User: The target is a bacterial glutaredoxin-like protein: MAELTLYKFDTCPFCRKVMAYIDEAWPKDKPIAYRDVRREADAYDELLRIGGMTQVPCLVIDGVPLYESDDIVAWLAAHKDE
The starting antibody Fv is: VH: EVQLVESGGGLVQPGGSLRLSCAASGFTLSNYEIHWVRQAPGKGLEWVAYIYQLAGEISYADSVKGRFTISADTSKNTAYLQMNSLRAEDTAVYYCARQERPDNPDYSFAYWGQGTLVTVSS VL: DIQMTQSPSSLSASVGDRVTITCRASQSIGNRLAWYQQKPGKAPKLLIYSTFLLQSGVPSRFSGSRSGTDFTLTISSLQPEDFATYYCQQDFNFPLTFGQGTKVEIK

The predicted pose of the binder on its target:
């Protein structure tokens, strides 16, 4: 099972799209860790280090960043049964 | 093209009121944090307030809290800064400013208006 | 509130010089630091955000670096259009705060 971390902030419209998809369609037994880049200074610095930029939402899949809310939703949809 | 245009500045006596407008074009204002930043003549920059209408968030600097009210009218794509009980130290050029993108967590300002001068003097 | 202290307050330089401006935060702010350029009668222009990241359309001669709470803006080879006042800004906590500015003047 891949280690999944979503970097986000609560008021970001694109982050809300991804989080809404996860709530609605992602299996409850496949956890995704959430990191808030505005409330957690270490999360902001982690995102900058991993991705070289601070764009959110960012889904980190076994340490590899995936950007863009539509691409993130597509990846989740393709992997929900794995 | 993203643009911000401030208006409503002028000369006002201490204790008076002014309303500043920040008219936005090229984007939907309610989807962004809109900030007011002021600069007293010959001085540096001071953050004043912001509104993020999509999230219902408003914040003020302590120096203006209780005297200034920030708001927005989505139908006019315009933010407002209502300034009451004005003081000499409120004399400044007032800028409205916007973050670069809604997908960055940063409170840094890629877009600025030209500014509007408020002079508070007897 | 987080105080941002810039040095120097002003400097004189010639075209082609390497220019360094520093900004110190009164507490840890991580990488939550931006740099702005301002010319007389104009709004500030964002140069650098997140300590290191160059804003779109800004020449690569501008760069940012950090050591602890000390932040540096570097102009590798000063151009005539770079004579301006420079401000740092922290975006770690509200209120957002700016340094007092550094004026870069022609020698």
Where do they meet?

Model: CDR-H3 lies across target loops carrying Phe14, Arg38 and Thr54 to Val56, while the light chain meets the helix bearing Tyr44, Asp45 and Leu48. H: and L: mark heavy and light residues, numbered sequentially along each chain; target residues have no prefix. All structures and outcomes here are computed, not measured.

User: Are H:Asp103→Tyr and L:Leu53→Trp likely to hurt the interaction?

Model: Yes, predicted binding falls sharply. H:Asp103 makes a backbone hydrogen bond with Val56; tyrosine loses it and lies against Cys12, Pro13 and Phe14. H:Tyr52 also leaves Thr11, while the tryptophan keeps the Leu48 contact. The added bulk may unseat the heavy chain.

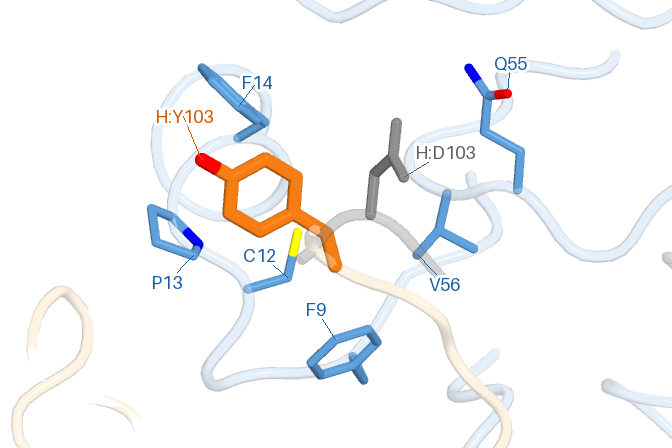
H:Asp103→Tyr near Phe14 and Val56, with the old side chain gray, the new orange and target residues blue. Here and below, any dashes link polar atoms that lie close in one sampled model; the text goes by what most predictions agree on, which may be fewer bonds.

User: Is H:Arg101→Ser with L:Ser50→Arg an improvement or a regression?

Model: A large predicted regression. H:Arg101 only grazes Gln55, whereas L:Ser50 hydrogen-bonds to Tyr44. Arginine may be too long for that spot, but the variant has no reliable pose to confirm this.

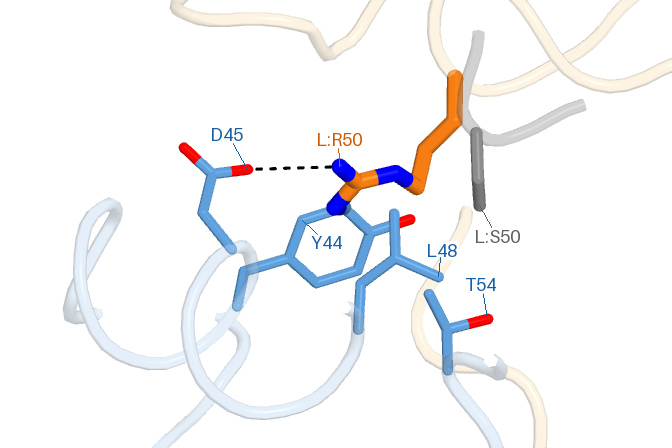
L:Ser50→Arg near Tyr44 and Leu48.

User: Do H:Glu57→Asp, H:Asp103→Asn and H:Asn104→Thr do anything to binding?

Model: Not really; they are predicted to be neutral, so the baseline stays. H:Asn103 keeps the Phe14 contact and Val56 backbone bond, trading Gln55 packing for another bond to Val56. The other two positions remain marginal.

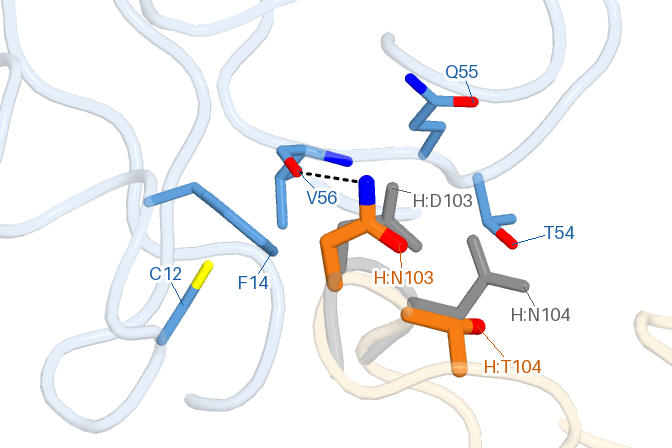
H:Asp103→Asn and H:Asn104→Thr near Phe14 and Val56.

User: Is binding impaired by H:Leu54→Ser and L:Asn31→Tyr?

Model: No, it is enhanced in the prediction, and this becomes the baseline. In CDR-L1, tyrosine replaces a hydrogen bond to Asp45 with packing and still touches Leu48; its broad ring plausibly suits the helix surface. H:Ser54 gives up only faint contacts with Pro13 and Arg16. Either change could be responsible.

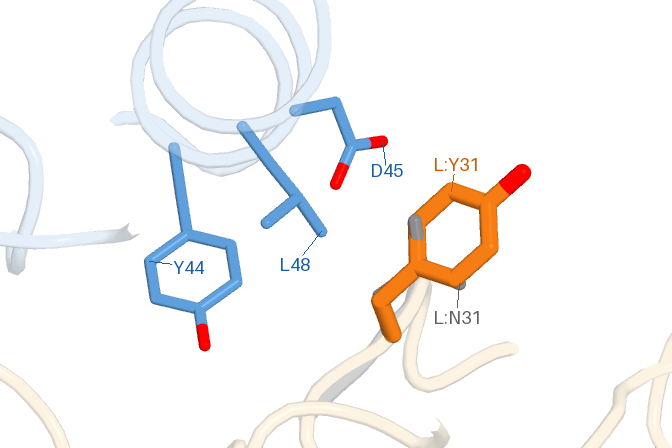
L:Asn31→Tyr near Asp45 and Leu48.

User: Would H:Ser54→Asp, H:Asp106→Ser and H:Tyr107→Arg hurt the interaction?

Model: No, it is expected to stay about the same, and the baseline stands. H:Ser106 loses hydrogen bonds to Tyr44 and Thr54. H:Arg107 still rests against Arg38, but with a like charge in place of a hydrogen bond. H:Asp54 makes no lasting contact. The contacts don't explain this tolerance.

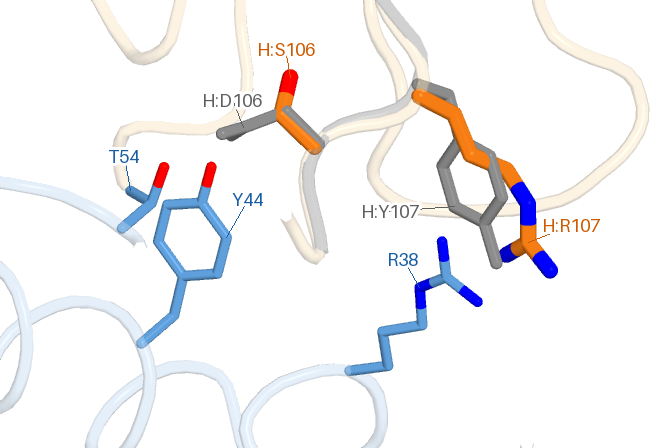
H:Asp106→Ser and H:Tyr107→Arg near Arg38, Tyr44 and Thr54.

User: Are H:Tyr52→Leu, H:Ser54→Asp and H:Asp103→Asn a step forward or back?

Model: A predicted step forward, and all three carry over. H:Leu52 still touches Thr11, without tyrosine's hydrogen bond, and H:Asp54 stays off the target. H:Asn103 now bonds to the Val56 backbone through its side chain, which unlike aspartate can donate a hydrogen. The H:Asn104 backbone gains a bond to Arg38. Two of these changes also appear in neutral variants, so the combination may matter.

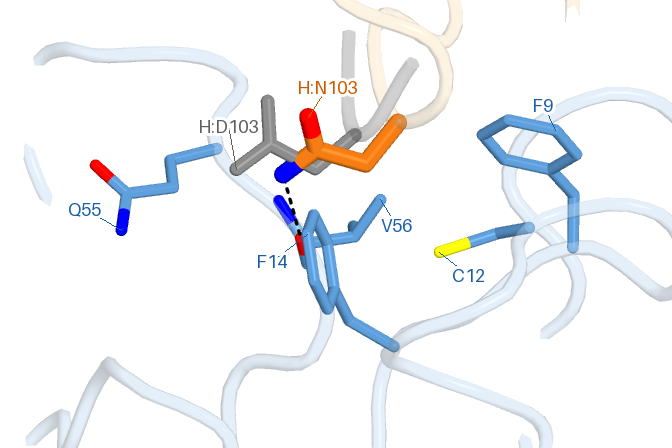
H:Asp103→Asn near Phe14 and Val56.

User: Do H:Pro102→Arg, H:Pro105→Thr and L:Tyr31→Asn affect binding at all?

Model: Yes, they greatly weaken it in the model. H:Arg102 adds Phe14 contact and H:Thr105 adds bonds to Thr54, while L:Asn31 loses the packing on Asp45. Removing the ring or two loop-stiffening prolines may outweigh the new contacts.

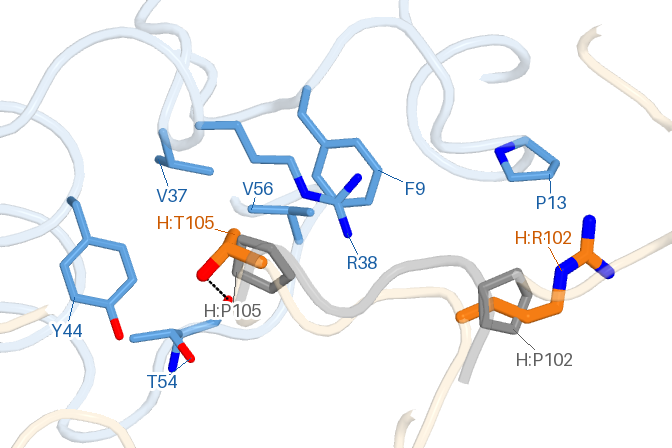
H:Pro105→Thr and H:Pro102→Arg near Pro13, Tyr44 and Thr54.

User: Is binding impaired by H:Glu33→Asp and H:Tyr107→Asn?

Model: Yes, severely, by prediction. The salt bridge and hydrogen bond to Arg38 both survive, but tyrosine's packing against it disappears. Shorter side chains may leave Arg38 poorly covered.

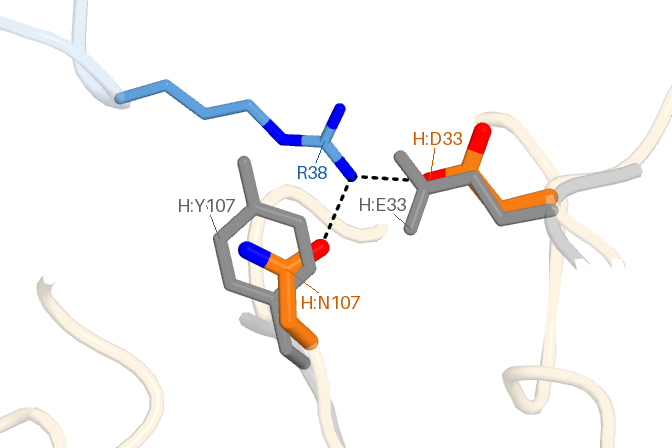
H:Tyr107→Asn and H:Glu33→Asp near Arg38.

User: Are H:Glu57→His, H:Pro102→Ala and L:Ser50→Gln likely to hurt?

Model: Yes, the computed loss is large. In the baseline, H:Glu57 brushes Thr11, H:Pro102 rests on Pro13 and L:Ser50 bonds to Tyr44. Crowding near Tyr44 or a looser loop is possible, but the variant's pose is too uncertain to tell.

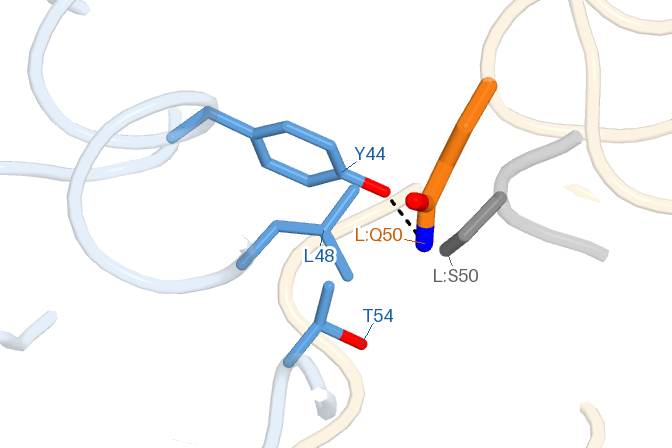
L:Ser50→Gln near Tyr44, Leu48 and Thr54.

User: Is the variant with H:Leu52→Val, H:Tyr107→Trp and L:Ser50→Asp an improvement or a regression?

Model: Neither; it is predicted to perform on par and isn't kept. L:Asp50 bonds to Thr54 as well as Tyr44. However, valine loses Thr11, tryptophan covers Arg38 without hydrogen-bonding, and L:Tyr31 slips off Asp45. Gains and losses may cancel.

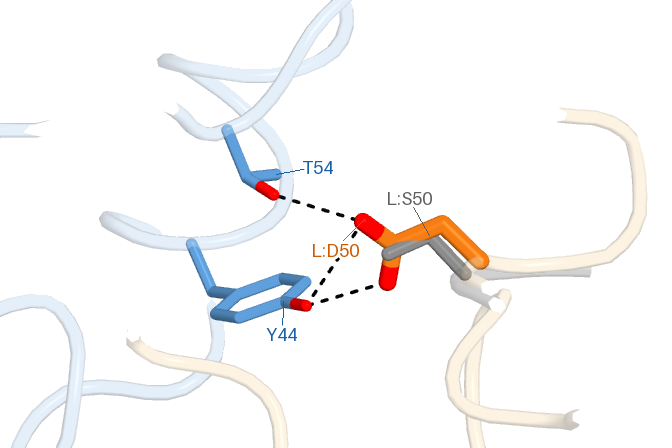
L:Ser50→Asp near Tyr44 and Thr54.

User: Do H:Asp106→Asn, L:Arg32→Pro and L:Leu53→Tyr do anything to binding?

Model: Yes, modelled binding is much weaker. H:Asn106 turns faint contacts into bonds with Tyr44 and Thr54, and L:Tyr53 engages Leu48 and Gly52, but L:Phe52 loses Leu48. Proline keeps the Tyr44 contact, though it might strain CDR-L1. Contacts alone don't explain so large a drop.

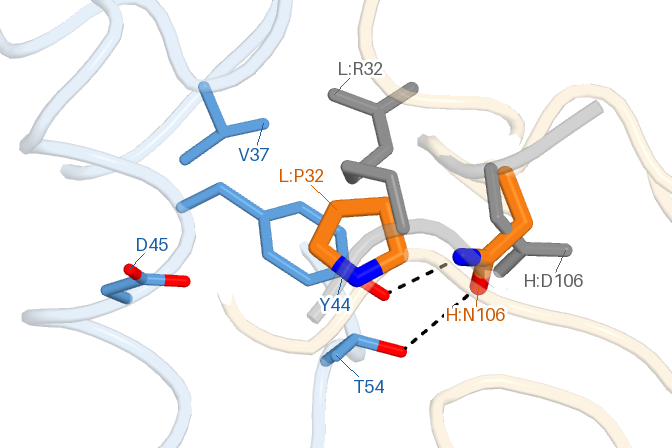
H:Asp106→Asn and L:Arg32→Pro near Tyr44 and Thr54.

User: Do H:Asn104→Arg and L:Tyr31→Leu impair binding?

Model: Yes, it is predicted to weaken. H:Arg104 loses the backbone bond to Arg38, and L:Leu31 touches Asp45 but no longer Leu48. Leucine may be too small to span both.

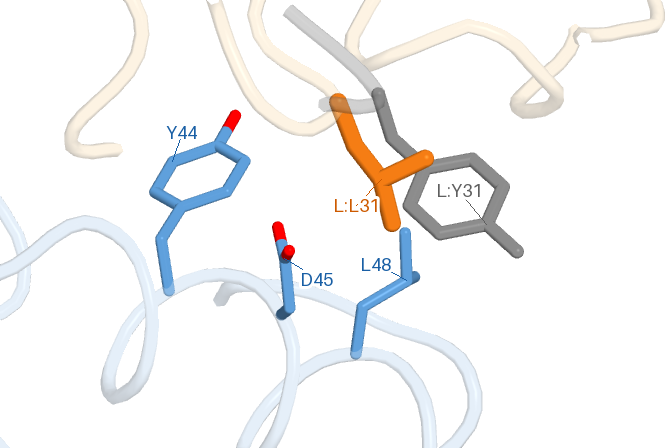
L:Tyr31→Leu near Asp45 and Leu48.

User: Would H:Pro105→Ala, H:Tyr107→Arg and L:Arg32→Gln hurt the interaction?

Model: No, they are predicted to help, giving a new baseline. Alanine loses Phe9 but keeps Val37, Tyr44 and Thr54, and gains a backbone bond to Thr54, plausibly through the amide hydrogen proline lacks. L:Gln32 keeps the Tyr44 contact. H:Arg107 again lies against Arg38 without tyrosine's hydrogen bond; removing L:Arg32 may offset the added charge. No change is isolated here.

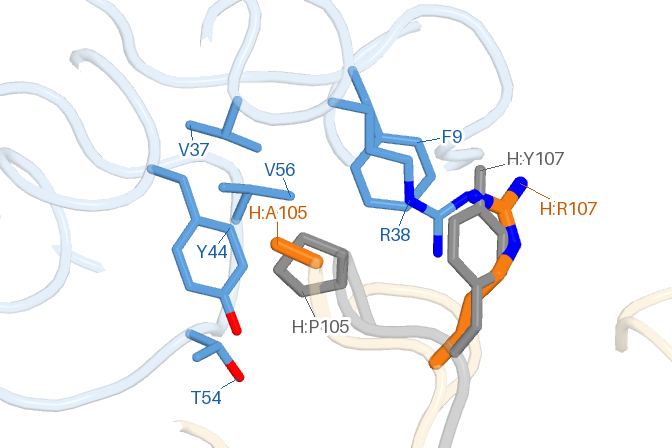
H:Pro105→Ala and H:Tyr107→Arg near Arg38, Tyr44 and Thr54.

User: Are H:Arg107→Lys, L:Tyr31→Gln and L:Leu53→Phe an improvement or a regression?

Model: A steep computed regression. Lysine keeps the like charge near Arg38 but loses the packing, and glutamine loses Asp45. L:Phe53 adds contact with Gly52, apparently too little to compensate.

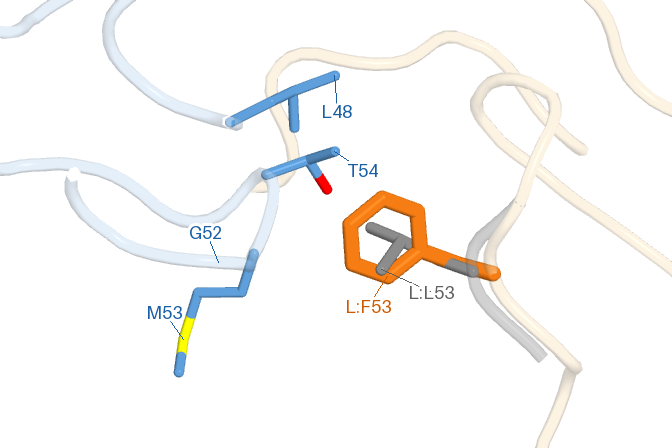
L:Leu53→Phe near Leu48 and Gly52.

User: Do H:Arg101→Glu, L:Gly30→Asn and L:Phe52→Met affect binding?

Model: Yes, they are expected to weaken it. L:Asn30 gains a hydrogen bond to Asp45, but glutamate largely loses Gln55 and methionine leaves Leu48. The lost packing may count for more than the new bond.

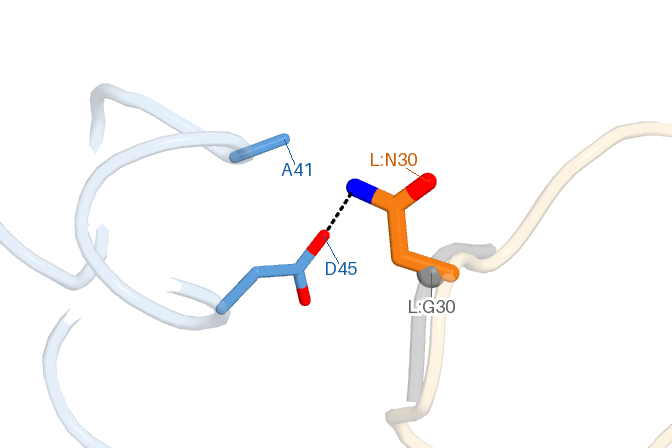
L:Gly30→Asn near Ala41 and Asp45.

User: Is binding impaired by H:Pro102→Thr, H:Asp106→Tyr and L:Gly30→Asp?

Model: Yes, heavily, in the prediction. H:Asp106 fits against Tyr44 and Thr54, where tyrosine may not, and L:Asp30 could repel Asp45. H:Pro102 hardly meets the target but may shape the loop. With no dependable pose, these remain guesses.

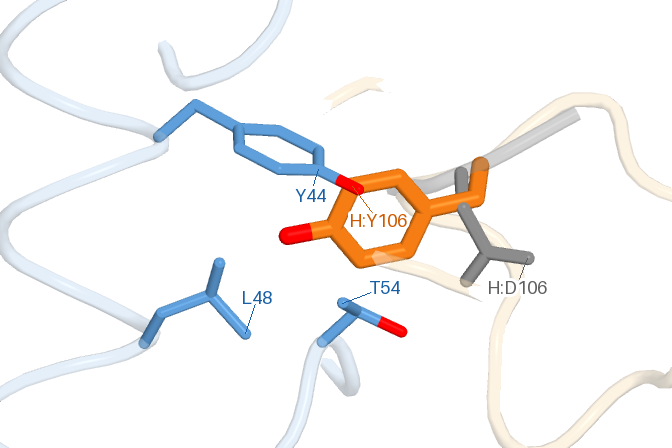
H:Asp106→Tyr laid onto the baseline's pose, near Tyr44, Leu48 and Thr54.

User: Which design is best overall?

Model: The one carrying H:Leu52, H:Asp54, H:Asn103, H:Ala105, H:Arg107, L:Tyr31 and L:Gln32. It is predicted to bind far better than the start, with a confidently modelled interface: VH: EVQLVESGGGLVQPGGSLRLSCAASGFTLSNYEIHWVRQAPGKGLEWVAYILQDAGEISYADSVKGRFTISADTSKNTAYLQMNSLRAEDTAVYYCARQERPNNADRSFAYWGQGTLVTVSS VL: DIQMTQSPSSLSASVGDRVTITCRASQSIGYQLAWYQQKPGKAPKLLIYSTFLLQSGVPSRFSGSRSGTDFTLTISSLQPEDFATYYCQQDFNFPLTFGQGTKVEIK

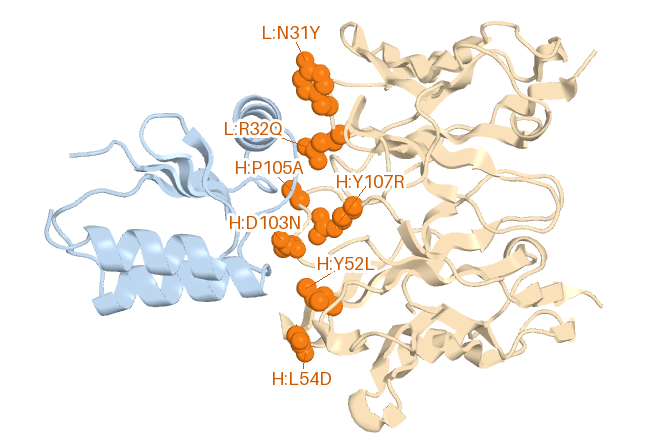
The final complex, with the target pale blue, the binder pale orange and changed side chains as orange spheres.

User: What does this target want from a binder?

Model: The predictions favor a CDR-H3 that hydrogen-bonds to the backbone of Thr54 and Val56, with a compact polar residue like H:Asn103 and a small one like H:Ala105. Arg38 is best met by the H:Glu33 salt bridge and a side chain at H:107 that lies against it: tyrosine, tryptophan or arginine. Along the helix, they favor aromatic L:Tyr31 and L:Phe52 on Leu48, and a short hydrogen-bonding partner for Tyr44 at L:50.

They disfavor long side chains at L:50, aromatics at H:103, H:106 or L:53, and replacing H:Pro102 or L:Tyr31. Because the changes come in groups, each of these preferences is an inference.